# Designing a minibinder against a putative bacterial N-acetyltransferase

The target is a putative N-acetyltransferase from bacteria.

Target sequence: MTARFQDRRGRTVEVRPYRPEDRESLLQMYRTFDPAHRAQGIPPLHPLRLVEWVDLLTREGLNVVAIHAGRVVGHAVLMPERDGAYELAIFVHQDYQGAGIGARLIEAVLQVGRERGVRRVWLTVEPWNTRAIAAYRRAGFRRTAADPWEEVWELTLDAPTDQSCGS

Starting binder sequence: MDALAFLENNTPLSPEEREFLSQLRRFYSLQENGDFSAENFFELRRLRHRYSNSIDSPAILEIFFEIYRRYRYGED

Predicted structure:
Amino acid sequence: MTARFQDRRGRTVEVRPYRPEDRESLLQMYRTFDPAHRAQGIPPLHPLRLVEWVDLLTREGLNVVAIHAGRVVGHAVLMPERDGAYELAIFVHQDYQGAGIGARLIEAVLQVGRERGVRRVWLTVEPWNTRAIAAYRRAGFRRTAADPWEEVWELTLDAPTDQSCGS
Amino acid sequence: MDALAFLENNTPLSPEEREFLSQLRRFYSLQENGDFSAENFFELRRLRHRYSNSIDSPAILEIFFEIYRRYRYGED
């Protein structure tokens, strides 16, 4: 699925599933992240770990990207765990934050998840990240655990659809 | 990590908390041997999720976040 929109700065952004051709642009996006904006130690600062980390996500996860001017500017991933739950992670380059791209990435990656039979999604977020929390709440996540360092939010997705749901 | 061993031996812990600490010791050992792989980072996150409602001790969570932050900064 591909969706195009203008962000709040007037930039035309495309959100779509990751393709192998995006790999270098995705790596470049992460290489240009401001270290001060890296939440929870992700993405890794070390260049070799960054490559390993990206290759793991794109190999094992369900991935969507946000594209502006032919370049990756955002990434969302659902990473599987043993009991069938998936962890959601979302990253938007600092030059594109605050413009609605994160919410669109959430919508797109959850839709990919539904199509692939994902039932349970969880994430962690710092309690002070009120923008991200608001976006997760709008997407239907609810908080299931909290401590002073992070909150756990979870969402149950409907089963992969029969024709009445999938349209 | 001296705090991990101290906690295991000197704090009343639930069976779930003991198992969590046992797993944290494994991740700490991997990091001490230079293993900061993305795969082990995600296993650590899965461990936290699995026990998300089972840990009452703030000290255990502080140890978890210390190990977690080492993945964040890549080794200190």
């Amino acid at each position: 699925m591909t969706a195009r929109f203008q962000d709040r700065r007037g930039r035309t952004v495309e959100v779509r599933p990751y393709r192998p051709e995006d790999r270098e642009s995705l790596l470049q996006m992460y290489r240009t992240f401001d270290p001060a904006h890296r939440a929870q130690g992700i993405p890794p600062l070390h260049p070799l770990r960054l490559v390993e980390w990206v290759d793991l996500l794109t190999r094992e996860g369900l991935n969507v990207v946000a594209i502006h001017a032919g370049r990756v500017v955002g990434h969302a991933v659902l990473m599987p765990e043993r009991d069938g739950a998936y962890e959601l992670a979302i990253f938007v380059h600092q030059d594109y934050q605050g413009a609605g791209i994160g919410a669109r990435l959430i919508e797109a990656v959850l839709q990919v998840g539904r199509e692939r039979g994902v039932r349970r999604v969880w994430l962690t977020v710092e309690p002070w990240n009120t923008r991200a929390i608001a976006a997760y709440r709008r997407a239907g996540f609810r908080r299931t655990a909290a401590d002073p360092w992070e909150e756990v939010w979870e969402l149950t997705l409907d089963a992969p659809t029969d024709q009445s749901c999938g349209s | 990590m001296d705090a991990l061993a101290f906690l295991e031996n000197n704090t009343p812990l639930s069976p779930e908390e003991r198992e969590f600490l046992s797993q944290l010791r494994r991740f700490y050992s991997l990091q001490e041997n230079g293993d900061f792989s993305a795969e082990n980072f995600f296993e650590l996150r899965r461990l936290r999720h699995r026990y998300s409602n089972s840990i009452d001790s703030p000290a255990i969570l502080e140890i978890f976040f210390e190990i977690y932050r080492r993945y964040r900064y890549g080794e200190d």

Every structure and outcome here is computed, so statements about binding are predictions rather than measurements.

## Trial 1: R45V

R45 sits in the binder's third helix and has no assignable contacts, because the starting design cannot be placed reliably on the target. What happens when a small, branched valine replaces it?

Predicted affinity falls. The binding mode stays unresolved, so contacts offer no explanation, and the starting design is kept.

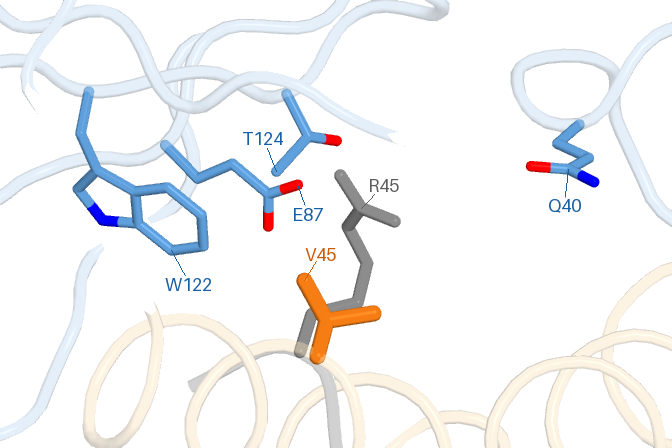
R45V near target Q40, E87, W122 and T124, with the old side chain in gray, the new one in orange and target residues in blue. In every panel, a dashed line is a polar contact in that particular model; the discussion ignores those that don't recur across predictions.

## Trial 2: R46K

The binder's neighboring R46 also has no known partner. Does it matter if lysine supplies its positive charge?

Predicted binding is reduced. Lysine offers fewer hydrogen-bond donors, but with neither design docking convincingly, the cause is unknown.

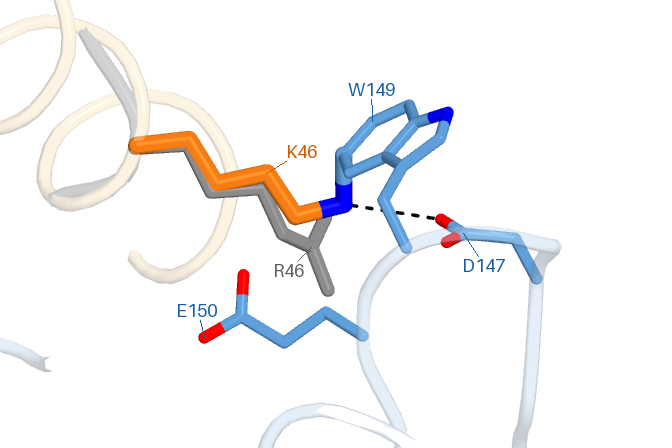
R46K near target D147, W149 and E150, with the old binder overlaid on the new pose.

## Trial 3: E39R, R48F, P58A and E75R

These substitutions reverse charges at binder positions 39 and 75, add an aromatic ring to helix 3 and remove a proline from helix 4. None of the old residues has established contacts. How does the combination fare?

It is expected to reduce affinity. The placement remains uncertain, and no single substitution can be blamed.

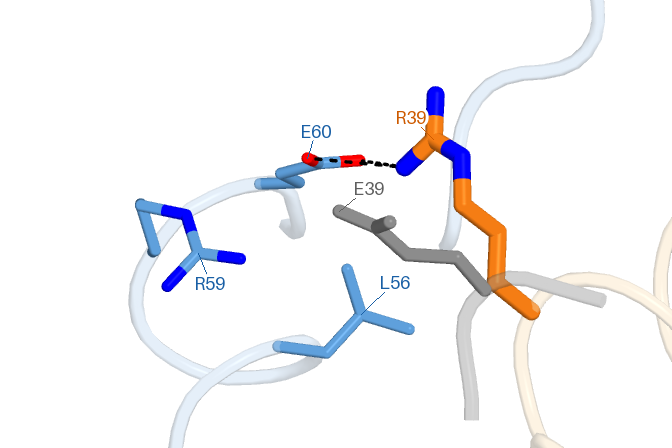
E39R near target L56, R59 and E60.

## Trial 4: H49M, F65P, G74I and E75N

Again from the starting design, with its contacts unknown, this trial alters the binder's helix 3, helix 4 and tail. What do methionine, proline, isoleucine and asparagine do together?

Predicted affinity falls, and no dependable pose emerges. Proline may disrupt helix 4, although its effect is not isolated.

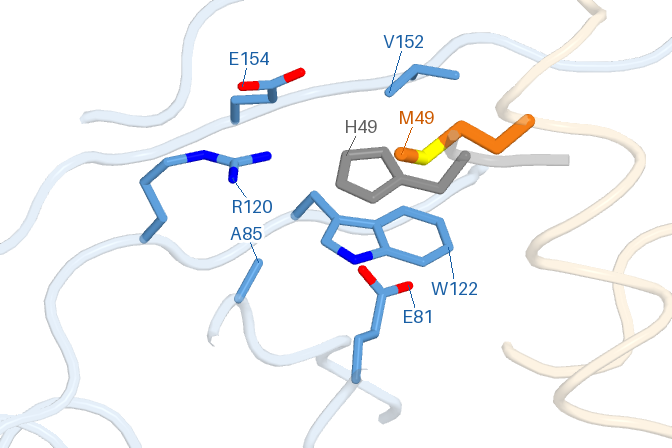
H49M near target E81, W122, V152 and E154.

## Trial 5: F65H

Binder F65, in helix 4, has no defined partner. What if its nonpolar ring becomes a smaller, polar one?

Predicted binding is improved, and this becomes the best design so far. The binder now adopts a credible pose, in which H65 hydrogen-bonds to target D147 and rests against W149 and E150. Histidine probably suits this acidic patch because it can both pack and interact with a carboxylate.

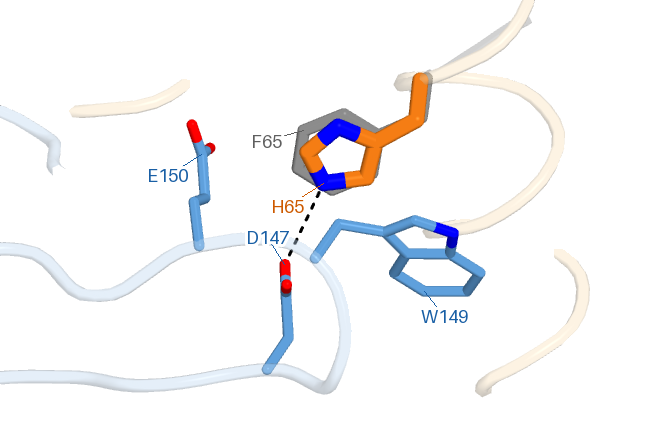
F65H beside target D147, W149 and E150.

## Trial 6: A38M, H65N, G74H and D76S

Binder A38, in helix 3, nestles against target E52, W53 and L56, while H65 holds the patch around D147. In the tail, G74 grazes target H46 and D76 forms a salt bridge with target R49. What follows from replacing all four?

Predicted affinity falls sharply, and the defined pose is lost. Methionine may crowd the alanine's site, asparagine lacks a ring and serine cannot form the salt bridge. Any of these could contribute.

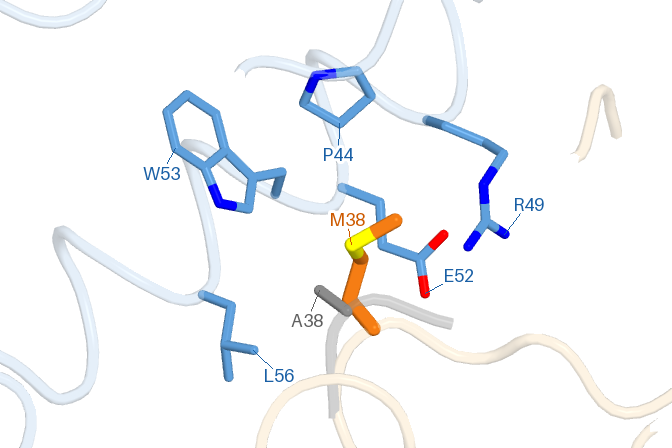
A38M near target E52, W53 and L56.

## Trial 7: S37Y, A38R, R46K and F64Y

Binder S37 and F64 only brush target E52 and E150, respectively, and A38 lies against the target helix carrying W53. Binder R46 hydrogen-bonds to the backbone of target P80 and leans on E81. How does the interface respond to three larger side chains and a lysine?

Predicted binding is greatly reduced, with no reliable placement. Position 38 may again be overfilled, but R46K was also unfavorable alone in the starting design, so the cause stays open.

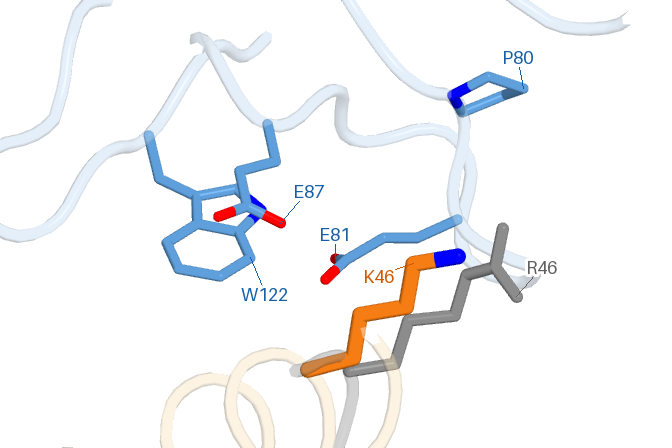
R46K near target P80, E81, E87 and W122.

## Trial 8: F42Y

Binder F42, in helix 3, fills a hydrophobic patch formed by target W53, L56, L57 and M79. What does adding a hydroxyl do?

The substitution is expected to reduce affinity, and the pose becomes uncertain. In this version of the binder, the hydroxyl may be poorly accommodated among nonpolar neighbors.

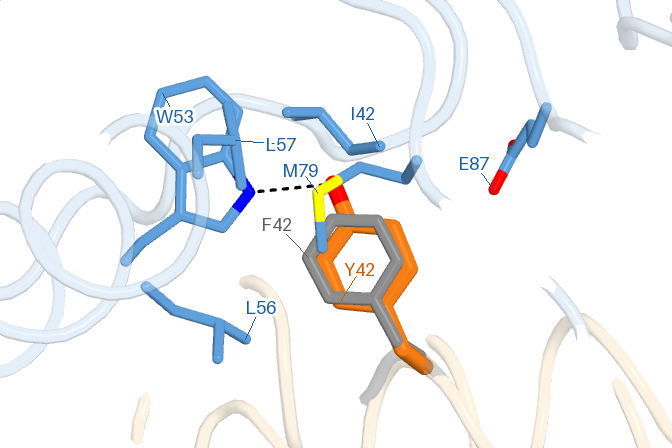
F42Y beside target W53, L56, L57 and M79.

## Trial 9: R45Y

Binder R45 lies against target E87, forms a salt bridge with it and hydrogen-bonds to T124. Can tyrosine take its place?

Predicted affinity falls steeply, and the binder no longer docks convincingly. Tyrosine, like the earlier valine, is uncharged, which suggests that E87 favors a positive partner.

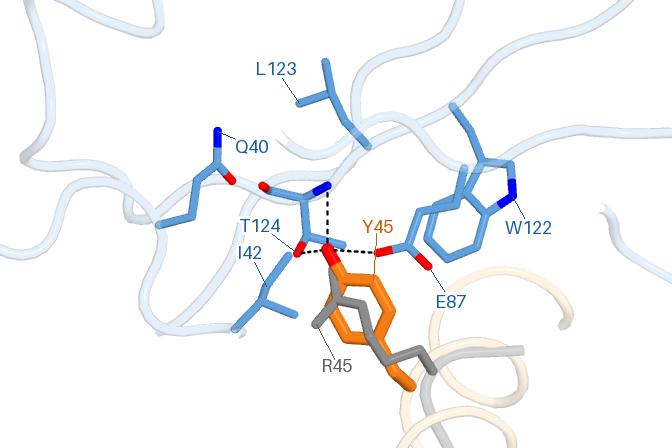
R45Y near target E87, W122 and T124.

## Trial 10: S37T

Binder S37, in the loop just before helix 3, makes only glancing contact with target E52. What difference does one extra methyl group make?

Predicted affinity rises greatly, and S37T joins F65H in the best design so far. T37 itself still only skims E52. Elsewhere, the backbone of binder A38 gains a hydrogen bond to target E52, R45 meets target W122 and N53 meets target A145, while F36 leaves target R49. Threonine may settle the start of the helix and adjust how it sits, since its own contact does not explain the gain.

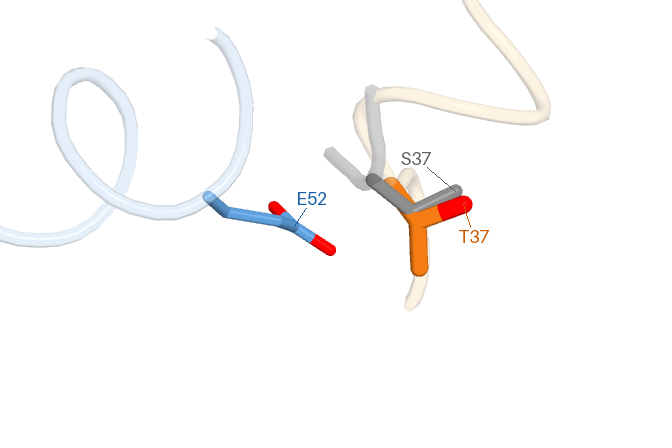
S37T beside target E52.

## Trial 11: F42Y, R45K, Y68K and R72L

Binder F42 occupies the hydrophobic patch, and R45 now pairs with target E87 and E150 while contacting W122 and T124. In helix 4, Y68 has no persistent partner, and R72 makes a hydrogen bond with target L45, backbone to backbone. What is the net effect of these four substitutions?

They are expected to enhance affinity, and all are carried forward. Y42 hydrogen-bonds to target W53 and stays against L56, L57 and M79. K45 retains only the contact and salt bridge with E87. K68 takes over pairing with target E150, which binder R48 also releases. L72 keeps the backbone bond and adds nonpolar contact with target P44, while the backbone of binder R70 gains a hydrogen bond to target R49.

No one substitution can take the credit. F42Y was unfavorable alone in an earlier design, so either its new surroundings accommodate it or the other changes outweigh its cost.

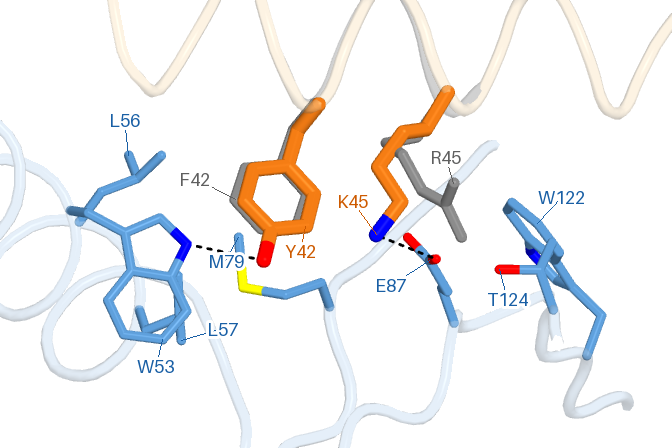
F42Y and R45K among target W53, L56, L57, M79, E87, W122 and T124.

## Trial 12: H49E

Binder H49, in helix 3, hydrogen-bonds to target E81 and E154 and sits against E81 and W122. How does glutamate fare here?

Predicted binding is much reduced. E49 keeps the contact with W122 and forms a salt bridge with target R120, but it brings a negative charge close to E81 and E154. Binder N53 also loses its hydrogen bond to the backbone of target T144. Repulsion and lost bonds probably outweigh the new salt bridge.

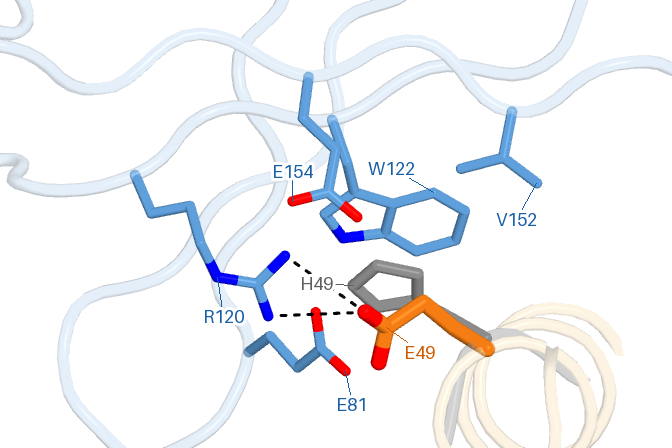
H49E among target E81, R120, W122 and E154.

## Trial 13: N53H

Binder N53, in the loop after helix 3, hydrogen-bonds to the backbone of target T144. What would histidine change?

Predicted binding is essentially unchanged, so N53 stays. H53 preserves the bond and lies against target T144 and A145, while binder E39 reaches target L56. Either side chain appears able to serve the backbone, and the extra packing brings no clear benefit.

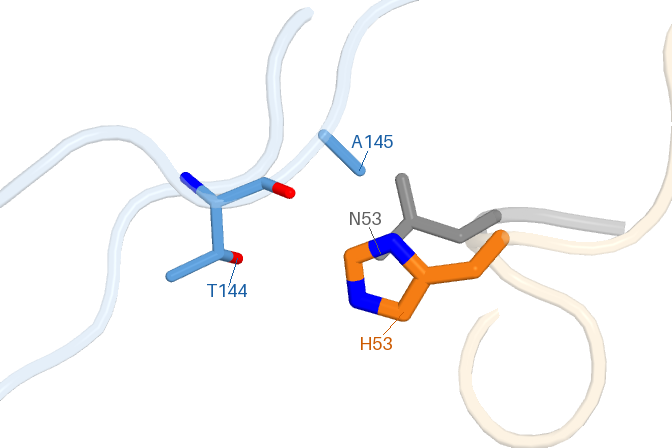
N53H beside target T144 and A145.

## Trial 14: E62V, F64K, Y71W and G74Q

In helix 4, binder E62 rests on target W149 and F64 brushes E150. Y71 lies against target P44 and R49, with its backbone hydrogen-bonded to R49, and G74 in the tail lightly touches target H46 and R49. What comes of reshaping this stretch?

Predicted affinity falls a long way, and no trustworthy pose remains. Tryptophan may be too bulky at 71, or the tail may need glycine's flexibility, but the trial cannot separate the four effects.

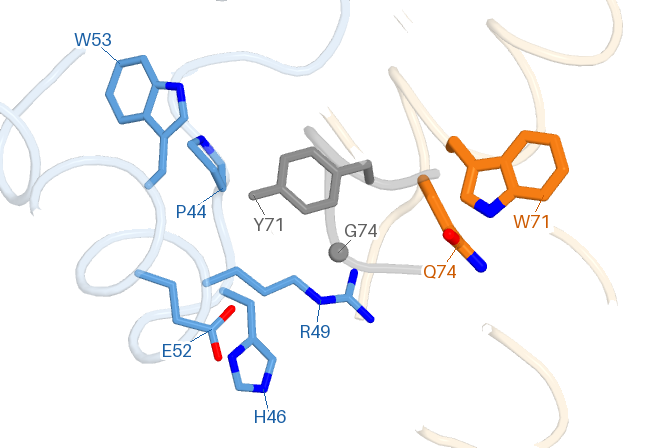
Y71W and G74Q near target P44, H46, R49 and W53.

## Trial 15: H65R

Binder H65 still hydrogen-bonds to target D147 and contacts W149 and E150. What does a long, positive arginine do at this acidic patch?

Predicted affinity is about level, and H65 is retained. R65 keeps only the contact with W149, which binder E62 no longer touches. Binder E39, however, gains contact with target L56 and a salt bridge with R59. These gains may offset the losses, and the bond from position 65 to D147 appears dispensable in this design.

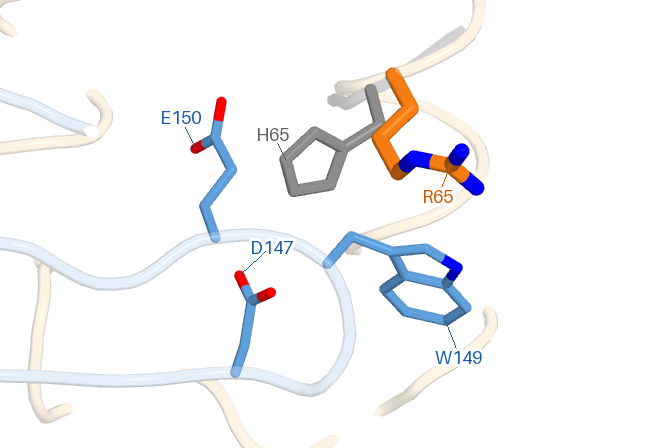
H65R beside target D147, W149 and E150.

## What the predictions favor

The best design overall comes from trial 11 and carries S37T, F42Y, R45K, F65H, Y68K and R72L. Its interface is modelled with confidence, and its predicted binding is greatly improved over the start.

Final binder sequence: MDALAFLENNTPLSPEEREFLSQLRRFYSLQENGDFTAENFYELKRLRHRYSNSIDSPAILEIFHEIKRRYLYGED

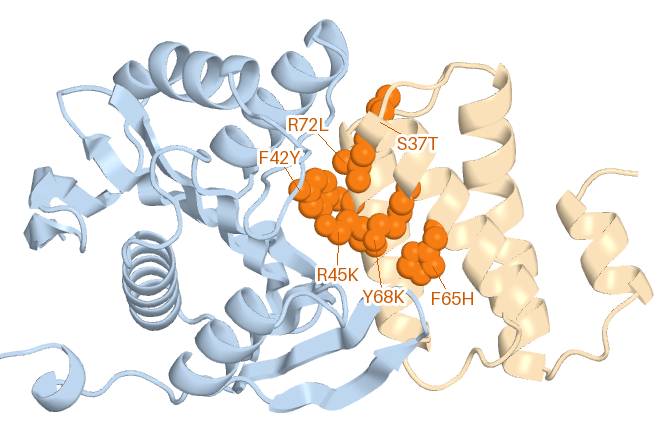
The final complex, with the target in pale blue, the binder in pale orange and side chains that differ from the start as orange spheres.

Along binder helix 3, the predictions favor threonine just ahead of it at 37, a small residue at 38 and an aromatic ring at 42 against the target's hydrophobic patch around L56, L57 and M79. Positive charge at 45 and 48 meets target E87 and D147. Arginine at 46 bonds to the backbone of target P80, and histidine at 49 bridges E81 and E154. Asparagine or histidine at 53 reaches the backbone of target T144.

In binder helix 4, histidine or arginine suits position 65, against target W149, and lysine at 68 pairs with E150. Y71, L72 and Y73 cover the target loop containing I42, P44 and L45, while binder D76 pairs with target R49. These contacts support the model but were not tested individually.

The predictions argue against an acid at binder position 49, valine or tyrosine at 45 and lysine at 46. Bulk at 38 and 74 is suspect, though it was tried only in combinations, and tyrosine at 42 is supported only alongside its accompanying substitutions.